# An antibody Fv against a DUF2007 domain

The target is a DUF2007 domain-containing protein from Acidimicrobiia bacterium.

Target sequence: MSDDIVEIARYFNIIEGEVACAQLRAEGINAYLKTDNAGGVHPELNFTRGARLMVLAADEERATQIVEAE

Starting Fv, with heavy (H:) and light (L:) chains each numbered sequentially: VH: EVQLVESGGGLVQPGGSLRLSCAASGFTLSDELMHWVRQAPGKGLEWVASILVSYGITYYADSVKGRFTISADTSKNTAYLQMNSLRAEDTAVYYCARNRDRSRGVLFDLAYWGQGTLVTVSS VL: DIQMTQSPSSLSASVGDRVTITCRASQSIDRFLAWYQQKPGKAPKLLIYSASLLASGVPSRFSGSRSGTDFTLTISSLQPEDFATYYCQQTYSDQITFGQGTKVEIK

Computed backbone of the complex, before any changes:
Amino acid sequence: MSDDIVEIARYFNIIEGEVACAQLRAEGINAYLKTDNAGGVHPELNFTRGARLMVLAADEERATQIVEAE
Amino acid sequence: EVQLVESGGGLVQPGGSLRLSCAASGFTLSDELMHWVRQAPGKGLEWVASILVSYGITYYADSVKGRFTISADTSKNTAYLQMNSLRAEDTAVYYCARNRDRSRGVLFDLAYWGQGTLVTVSS
Amino acid sequence: DIQMTQSPSSLSASVGDRVTITCRASQSIDRFLAWYQQKPGKAPKLLIYSASLLASGVPSRFSGSRSGTDFTLTISSLQPEDFATYYCQQTYSDQITFGQGTKVEIK
């Protein structure tokens, strides 16, 4: 349950994803971006797959609050 | 303030064509993901098409693929829906919509909507 | 395509009631679910994004929750202005799909 990995956000600009990922890591959350090679070579695929911000399920709510809250 | 204003709706015969416009203000169109969503009288919401403006990437519902073309003119800050080979079932109010602020990581929630333009396809 | 199944199709409730609307996805969509309110003759209005986060200006009586592929919109104390049709939408796929809608009528 707490070991599951979930996507909490998706960015079509990888730099925005890198900023969000760094923000979570600064808050002590184990976070990473999941991308596929198609995103760099096939722009049309970035839209549905994007740079996906991944966290442990246990951190889902807190991480979402950090990256999406005002 | 973000505003979206649709125009170009009207009465058209089956097989005809119509071009809808979505004039955007309060944001730069090239930074955003734009959508068309329609609603037939008394029915639910149906997504039609999307464009990721900066990359020119487009997606279409199967029901309109090959007949409709979504586009954008960034110099006019306006998105378009070119509708060809219109059918009676295309009769609907057409809304344009924009994603929520994408810097916050949510790509497809439709935070901003125009008031819609009515397209009637009838003999 | 990802099918979104809303229930109920309609409901009647009194002012002050707790109202619950559910939406089930035909496959995993993680937290990528939005809720919209639409009043007759108006464009839809975003209420909830990312399954549980309130959009700007939305009253706190609205809330969203997720359990697996089941999503719930709750109005904790129904007000007269909440008479509307509510739609869920998956925000996971570029093949955007909506639930069929739930009409909330005031008794």
């Amino acid at each position: 349950m707490s070991d599951d990995i979930v996507e909490i956000a998706r960015y079509f600009n990888i730099i925005e994803g890198e900023v969000a990922c760094a923000q979570l890591r600064a808050e002590g959350i184990n976070a990473y971006l999941k991308t596929d090679n198609a995103g760099g070579v096939h722009p049309e695929l970035n839209f549905t797959r994007g740079a996906r911000l991944m966290v442990l399920a246990a951190d889902e709510e807190r991480a979402t609050q950090i990256v999406e809250a005002e | 303030e973000v505003q979206l204003v649709e125009s170009g709706g009207g009465l058209v015969q089956p097989g005809g064509s119509l071009r809808l416009s979505c004039a955007a203000s309060g944001f730069t169109l090239s930074d955003e993901l734009m959508h068309w969503v329609r609603q037939a009288p008394g029915k639910g919401l149906e997504w039609v098409a999307s464009i990721l403006v900066s990359y020119g990437i487009t997606y279409y519902a199967d029901s309109v693929k090959g007949r409709f073309t979504i586009s954008a003119d960034t110099s006019k800050n306006t998105a378009y829906l070119q509708m060809n080979s219109l059918r009676a079932e295309d009769t609907a109010v057409y809304y344009c919509a924009r994603n929520r602020d994408r810097s916050r990581g949510v790509l497809f929630d439709l935070a901003y909507w125009g008031q819609g333009t009515l397209v009637t396809v009838s003999s | 395509d990802i099918q979104m199944t809303q229930s109920p199709s309609s409901l009647s409730a009194s002012v002050g009631d707790r109202v619950t609307i559910t939406c089930r996805a035909s496959q995993s969509i993680d937290r990528f679910l939005a809720w919209y309110q639409q009043k007759p003759g108006k464009a839809p209005k975003l209420l909830i994004y990312s399954a549980s986060l309130l959009a700007s200006g939305v009253p706190s009586r609205f809330s969203g929750s997720r359990s697996g592929t089941d999503f719930t919109l709750t109005i904790s104390s129904l007000q007269p202005e909440d008479f509307a049709t509510y739609y869920c939408q998956q925000t996971y796929s570029d093949q955007i799909t909506f639930g069929q809608g739930t009409k909330v009528e005031i008794k």

All structures and binding outcomes here are computed, and none comes from an experiment.

## CDR-H1 and its partner loops

What does H:L33Y/L:S50H do to the starting design?

It is predicted to bind worse, so the starting design remains the baseline. H:Leu33 in CDR-H1 only grazes target Phe47, while L:Ser50 in CDR-L2 hydrogen-bonds to target Glu68. Both replacements are bulkier and might crowd the interface, but the variant has no reliable pose to confirm this.

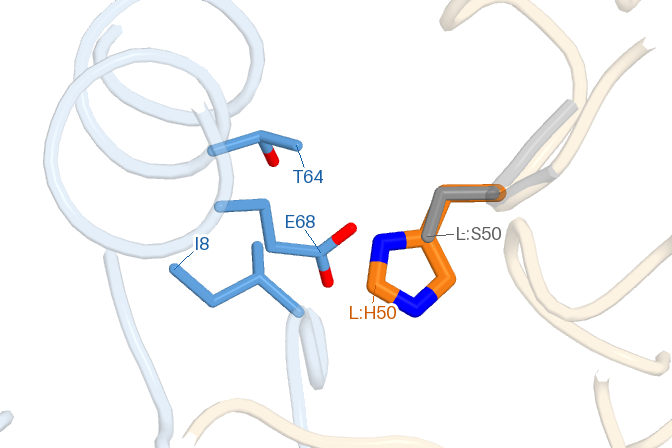
L:S50H, laid onto the earlier design's pose near target Ile8, Thr64 and Glu68, with the old side chain gray, the new one orange and target residues blue. In every panel, a dashed line is a polar contact in that particular model; some don't hold up in repeat predictions, and the text doesn't count them.

How does H:L33Y/H:I57K/H:V106F fare?

Predicted affinity decreases. In the baseline, H:Leu33, H:Ile57 and H:Val106 lightly brush target Phe47, Glu44 and Arg10, respectively. Larger side chains might not fit these spots, but the complex is too uncertain to identify a cause.

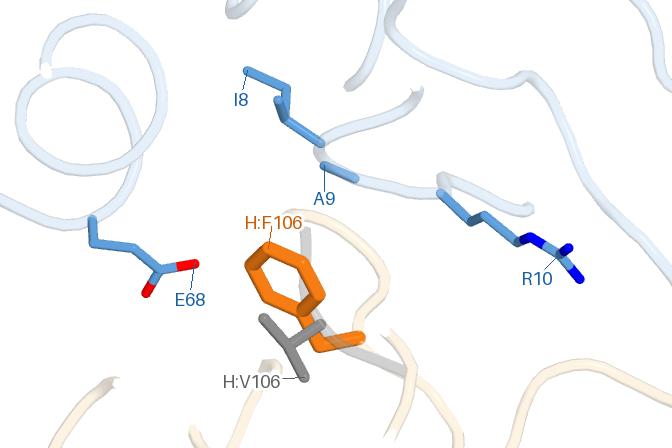
H:V106F with target Ile8, Ala9, Arg10 and Glu68.

What follows from H:L33Q/H:Y59T/L:L53E?

The modelled interaction gets weaker, again without a dependable pose. H:Tyr59 in CDR-H2 lies against target Phe47 and Thr48, and threonine offers less surface. L:Leu53 rests on target Thr64 and Glu68, where a glutamate would plausibly be repelled.

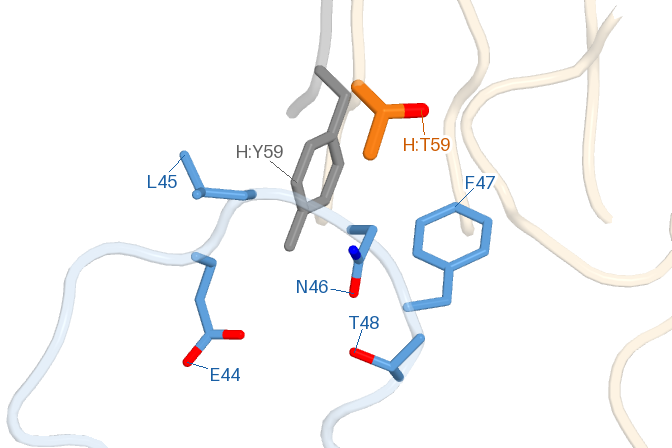
H:Y59T beside the target loop from Glu44 to Thr48.

## CDR-H3 and the light chain

What is the effect of H:R104K/H:V106N/L:D30N?

This design is predicted to bind far better and becomes the baseline. In CDR-H3, H:Arg104 hydrogen-bonded to the backbone of target Ala69, and lysine reaches that of Val67 too. H:Asn106 replaces a marginal contact with a hydrogen bond to target Glu68 and a backbone pairing with Arg10. In CDR-L1, L:Asp30 sat near the like charge of target Glu7, whereas neutral asparagine hydrogen-bonds to it.

H:Arg102 loses its salt bridge to target Glu16. Relieved repulsion and new hydrogen bonds probably outweigh that, though no single mutation can take the credit.

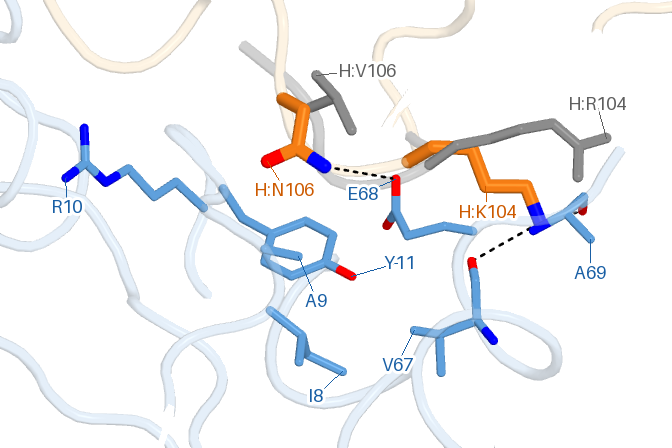
H:R104K/H:V106N with target Ile8 to Tyr11 and Val67 to Ala69.

Does L:Y49N/L:S56K change anything?

Predicted affinity is essentially unchanged, and the baseline stays. Framework residue L:Tyr49 hydrogen-bonds to the backbone of target Glu68 and Glu70, while the shorter asparagine hardly reaches Glu68. Position L:56 only skims target Glu70 as either serine or lysine. The tyrosine's bonds seem dispensable here, unless the added positive charge compensates.

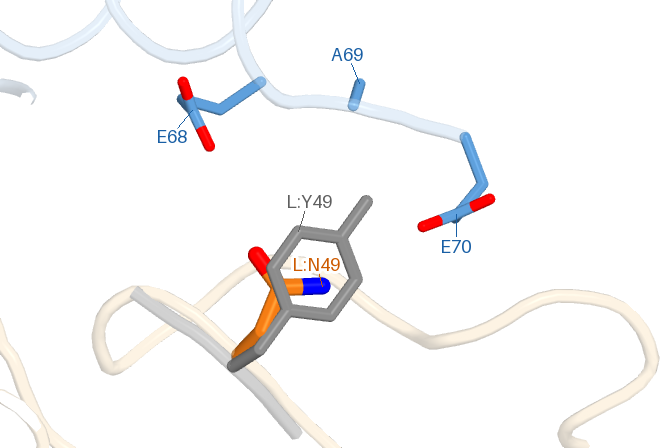
L:Y49N with target Glu68, Ala69 and Glu70.

What happens with H:G105K/L:N30D/L:R31L?

The combination is computed to be strongly unfavorable, and its placement is uncertain. H:Gly105 bonds through its backbone to target Glu68, so it may have little room for a side chain. L:Asp30 restores the negative charge that sat near target Glu7, and leucine cannot form L:Arg31's salt bridges to Glu60 and Glu61. Any of these could contribute.

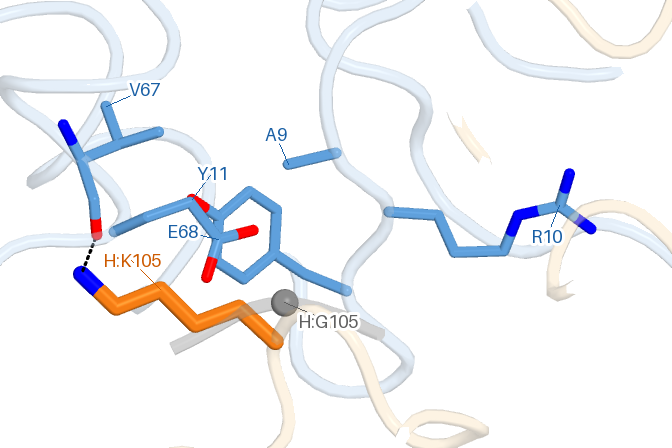
H:G105K with target Ala9, Arg10, Tyr11, Val67 and Glu68.

How does H:Y59M/H:R100L/L:N30Y compare?

It is predicted to bind worse. H:Tyr59 has no stable contact in this baseline, and methionine reaches target Phe47. However, H:Leu100 trades a salt bridge with target Glu68 for packing against Glu70, and L:Tyr30 trades the Glu7 hydrogen bond for contact with Val6 and Glu7. Although H:Arg102 regains target Glu16, nonpolar contact seems a poor substitute for polar bonds to these acidic residues.

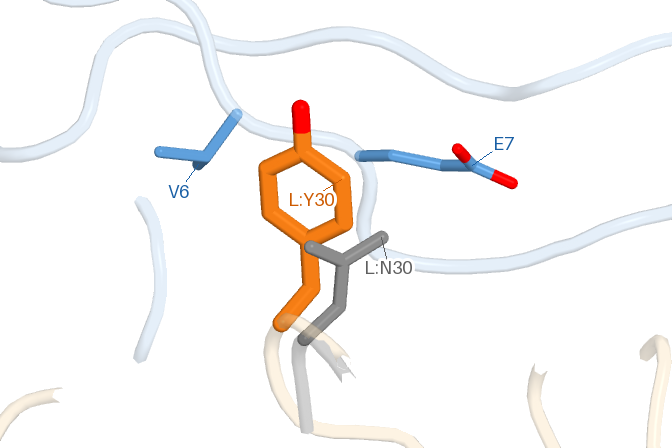
L:N30Y with target Val6 and Glu7.

## CDR-H2, CDR-L2 and nearby loops

What comes of H:T58I/L:S52N?

Predicted affinity increases, and both mutations enter the baseline. L:Ser52 scarcely reaches target Glu61 on the helix, but the longer asparagine hydrogen-bonds to it. Position H:58 makes no lasting target contact before or after. The new bond is the likelier explanation, although an indirect effect of isoleucine remains possible.

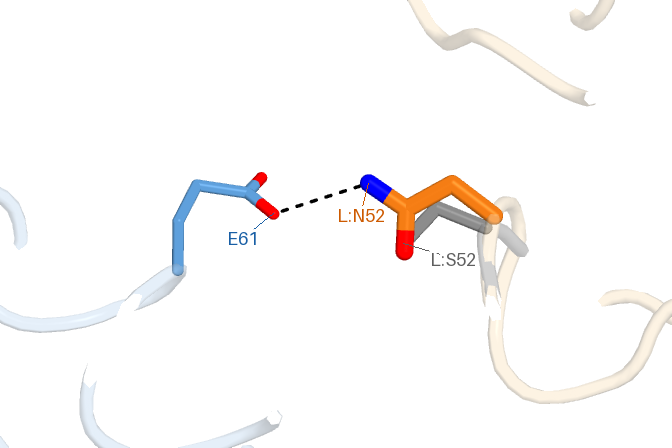
L:S52N with target Glu61.

Where does H:I57A/L:L53R lead?

The modelled interaction gets weaker. H:Ile57 now spans target Phe12 and Phe47, while alanine keeps only Phe12. L:Arg53 contacts target Thr64 and Gln65, giving up leucine's contact with Glu68 without forming a salt bridge. Lost packing at either site could explain the result.

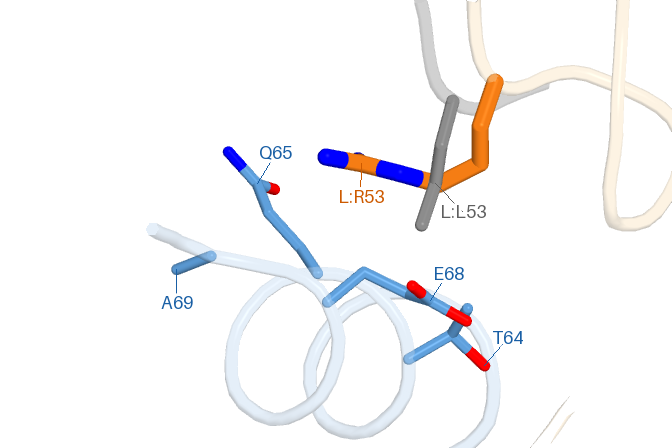
L:L53R with target Thr64, Gln65, Glu68 and Ala69.

What does L:R31Y/L:Y92D do?

Predicted affinity decreases sharply. L:Tyr31 hydrogen-bonds to target Glu61 but cannot replace arginine's salt bridges to Glu60 and Glu61. In CDR-L3, L:Tyr92 makes a backbone hydrogen bond to target Arg10, which aspartate hardly contacts despite its opposite charge. L:Asn30 also loses target Glu7. The pair makes the binder more negative against an acidic surface, which probably adds to the cost.

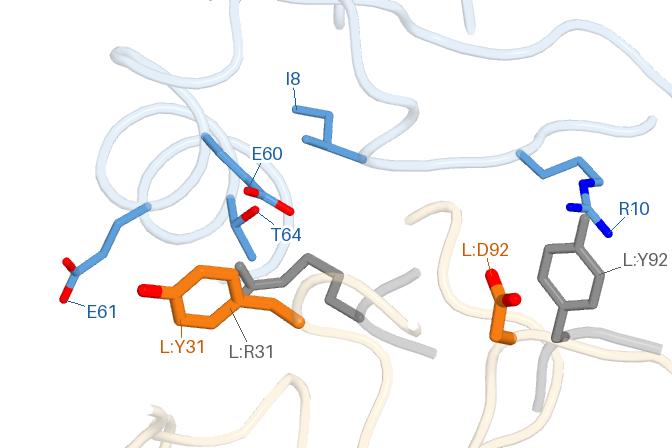
L:R31Y/L:Y92D with target Ile8, Arg10, Glu60, Glu61 and Thr64.

How does the interface respond to H:I57W/H:G105F?

The design is predicted to bind much worse. H:Trp57 keeps target Phe12 and Phe47 and adds Asn46. H:Phe105 meets both phenylalanines, where glycine only brushed target Arg10 and Tyr11. Yet H:Arg100 loses its salt bridge, now with target Glu70, and H:Leu107 leaves Phe12. The added bulk may push CDR-H3 out of position.

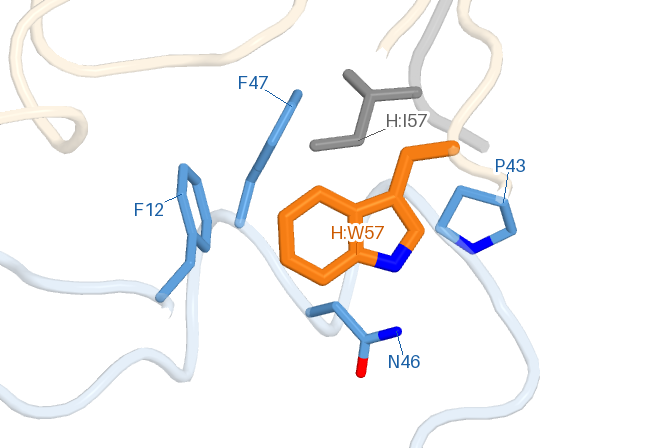
H:I57W with target Phe12, Pro43, Asn46 and Phe47.

## Around target Glu68 and Phe12

What is the outcome of H:L33N/H:N106R/L:Y49N?

The modelled interaction gets much weaker. H:Arg106 gains a salt bridge to target Glu68 and keeps a bond to the Ile8 backbone, but loses asparagine's bonds to the Arg10 backbone. H:Asn33 gives up a faint contact with target Phe12, and L:Asn49 again drops tyrosine's hydrogen bonds. Since L:Y49N was tolerated earlier, suspicion falls on the heavy-chain mutations, especially the lost pairing with the target strand.

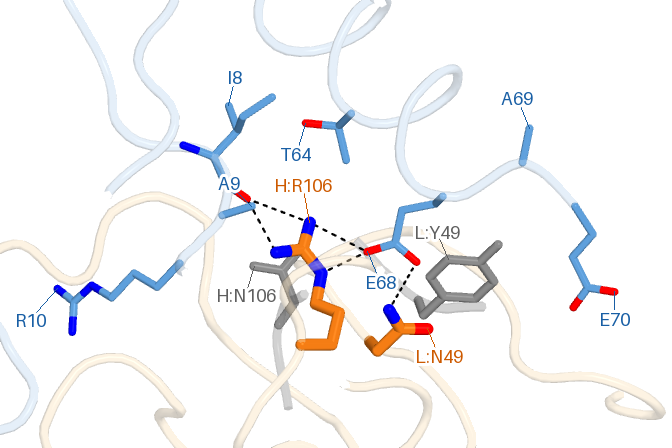
H:N106R/L:Y49N with target Ile8 to Arg10, Thr64 and Glu68 to Glu70.

What about H:R100Q/L:S50T/L:S56R?

These mutations are computed to be highly unfavorable, and no trustworthy pose emerges. Glutamine removes the charge that H:Arg100 pairs with target Glu70. Threonine's extra methyl group might disturb L:Ser50's hydrogen bond to target Glu68. L:Ser56 is only at the fringe of target Glu70, and arginine there does not rescue the design.

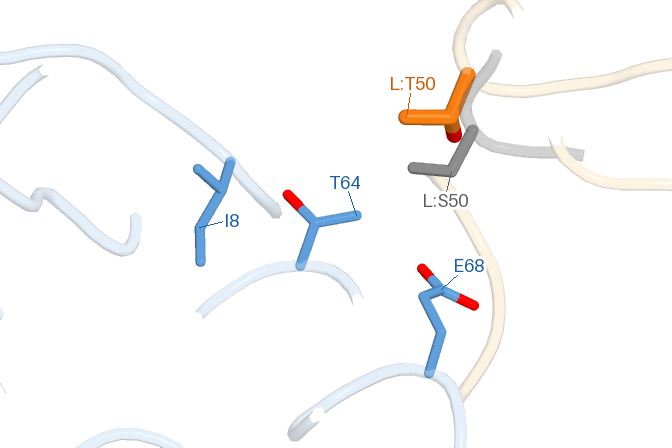
L:S50T with target Ile8, Thr64 and Glu68.

How does H:D31N/H:L33I/L:L53R turn out?

It is predicted to bind worse. Position H:31 stays clear of the target, and H:Ile33 loses leucine's light touch on target Phe12. L:Arg53 again exchanges target Glu68 for Gln65, while the bonds of H:Arg100 and L:Tyr49 to the target's C-terminal end disappear. The recurrence suggests that leucine suits L:53 better, though arginine is never tried alone.

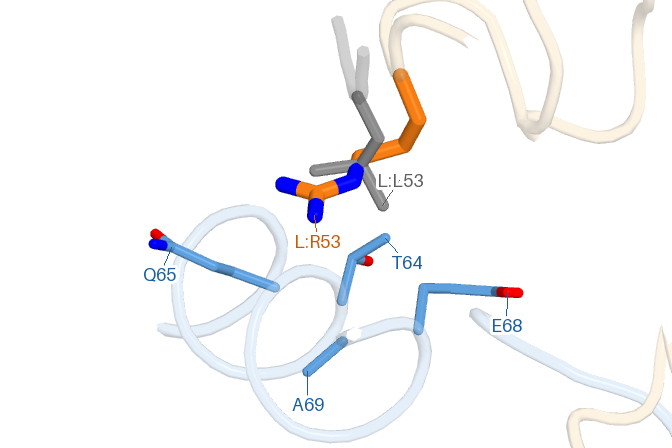
L:L53R with target Thr64, Gln65, Glu68 and Ala69.

What results from H:Y55F/L:Y49D?

Predicted affinity decreases steeply, and the binding geometry is unresolved. H:Tyr55 in CDR-H2 lies against target Phe12 and hydrogen-bonds to Asn13, presumably through the hydroxyl that phenylalanine lacks. L:Asp49 would put a negative charge near target Glu68 and Glu70. Repulsion could explain why neutral asparagine can be tolerated there while this design suffers.

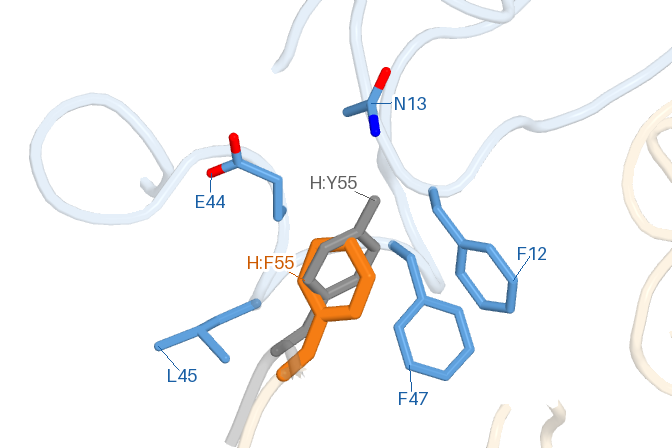
H:Y55F with target Phe12, Asn13, Glu44, Leu45 and Phe47.

What does H:R102I/H:D109V/L:I96L bring?

The modelled interaction gets stronger, making this the new baseline. H:Ile102 gives up arginine's salt bridge to target Glu16 and only grazes Arg10, Tyr11 and Phe12. Neither H:109 nor L:96 holds a target contact before or after. L:Thr91 gains a backbone hydrogen bond to target Arg10, while H:Lys104 loses its contacts with Glu68 and Ala69. These contacts do not clearly explain the gain, which may involve loop shape.

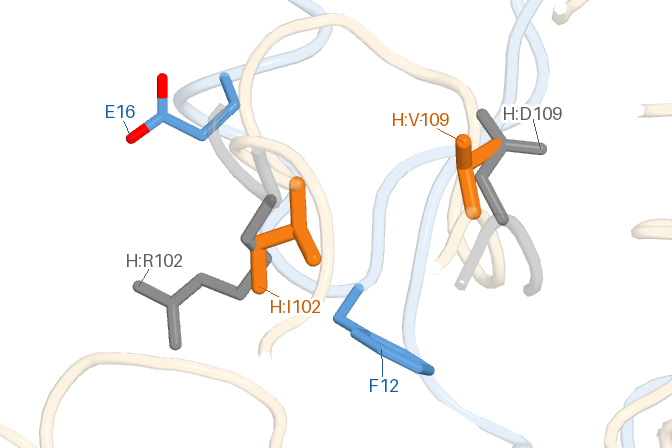
H:R102I/H:D109V with target Phe12 and Glu16.

## The whole interface

This last baseline is the best design overall. It carries H:T58I/H:R102I/H:R104K/H:V106N/H:D109V/L:D30N/L:S52N/L:I96L, has a confidently modelled interface, and is predicted to bind far better than the start.

Final sequence: VH: EVQLVESGGGLVQPGGSLRLSCAASGFTLSDELMHWVRQAPGKGLEWVASILVSYGIIYYADSVKGRFTISADTSKNTAYLQMNSLRAEDTAVYYCARNRDISKGNLFVLAYWGQGTLVTVSS VL: DIQMTQSPSSLSASVGDRVTITCRASQSINRFLAWYQQKPGKAPKLLIYSANLLASGVPSRFSGSRSGTDFTLTISSLQPEDFATYYCQQTYSDQLTFGQGTKVEIK

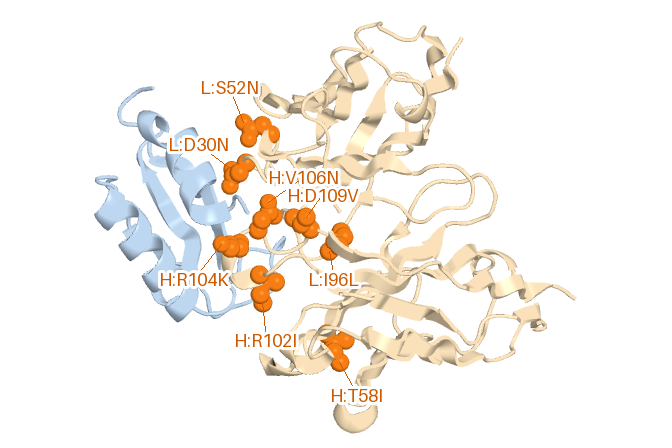
The final complex, with the target pale blue, the binder pale orange and side chains that differ from the start as orange spheres.

Mutations always came in groups, so preferences at single positions are inferences.

On the target's acidic helix and tail, the predictions favor arginine at L:31 and L:66 for Glu60 and Glu61, and at H:100 for Glu70. They also favor small neutral hydrogen-bond donors, with L:Asn52 for Glu61 and L:Ser50 for Glu68, and leucine at L:53 against Thr64 and Glu68.

Along the target strand, they favor L:Asn30 beside Glu7, the ring of L:Phe32 across Glu7 to Arg10, and backbone bonds to Arg10 from H:Gly105, L:Thr91 and L:Tyr92, with asparagine kept at H:106. Target Phe12 suits a hydrophobic cluster of H:Leu52, H:Tyr55, H:Ile57, H:Leu107 and H:Phe108, with the tyrosine also bonding to Asn13 and the isoleucine reaching Phe47.

The predictions disfavor acidic side chains at L:30, L:49 and L:53, bulk at H:105 and H:106, and loss of the arginines at L:31 and H:100. A salt bridge to target Glu16 appears optional.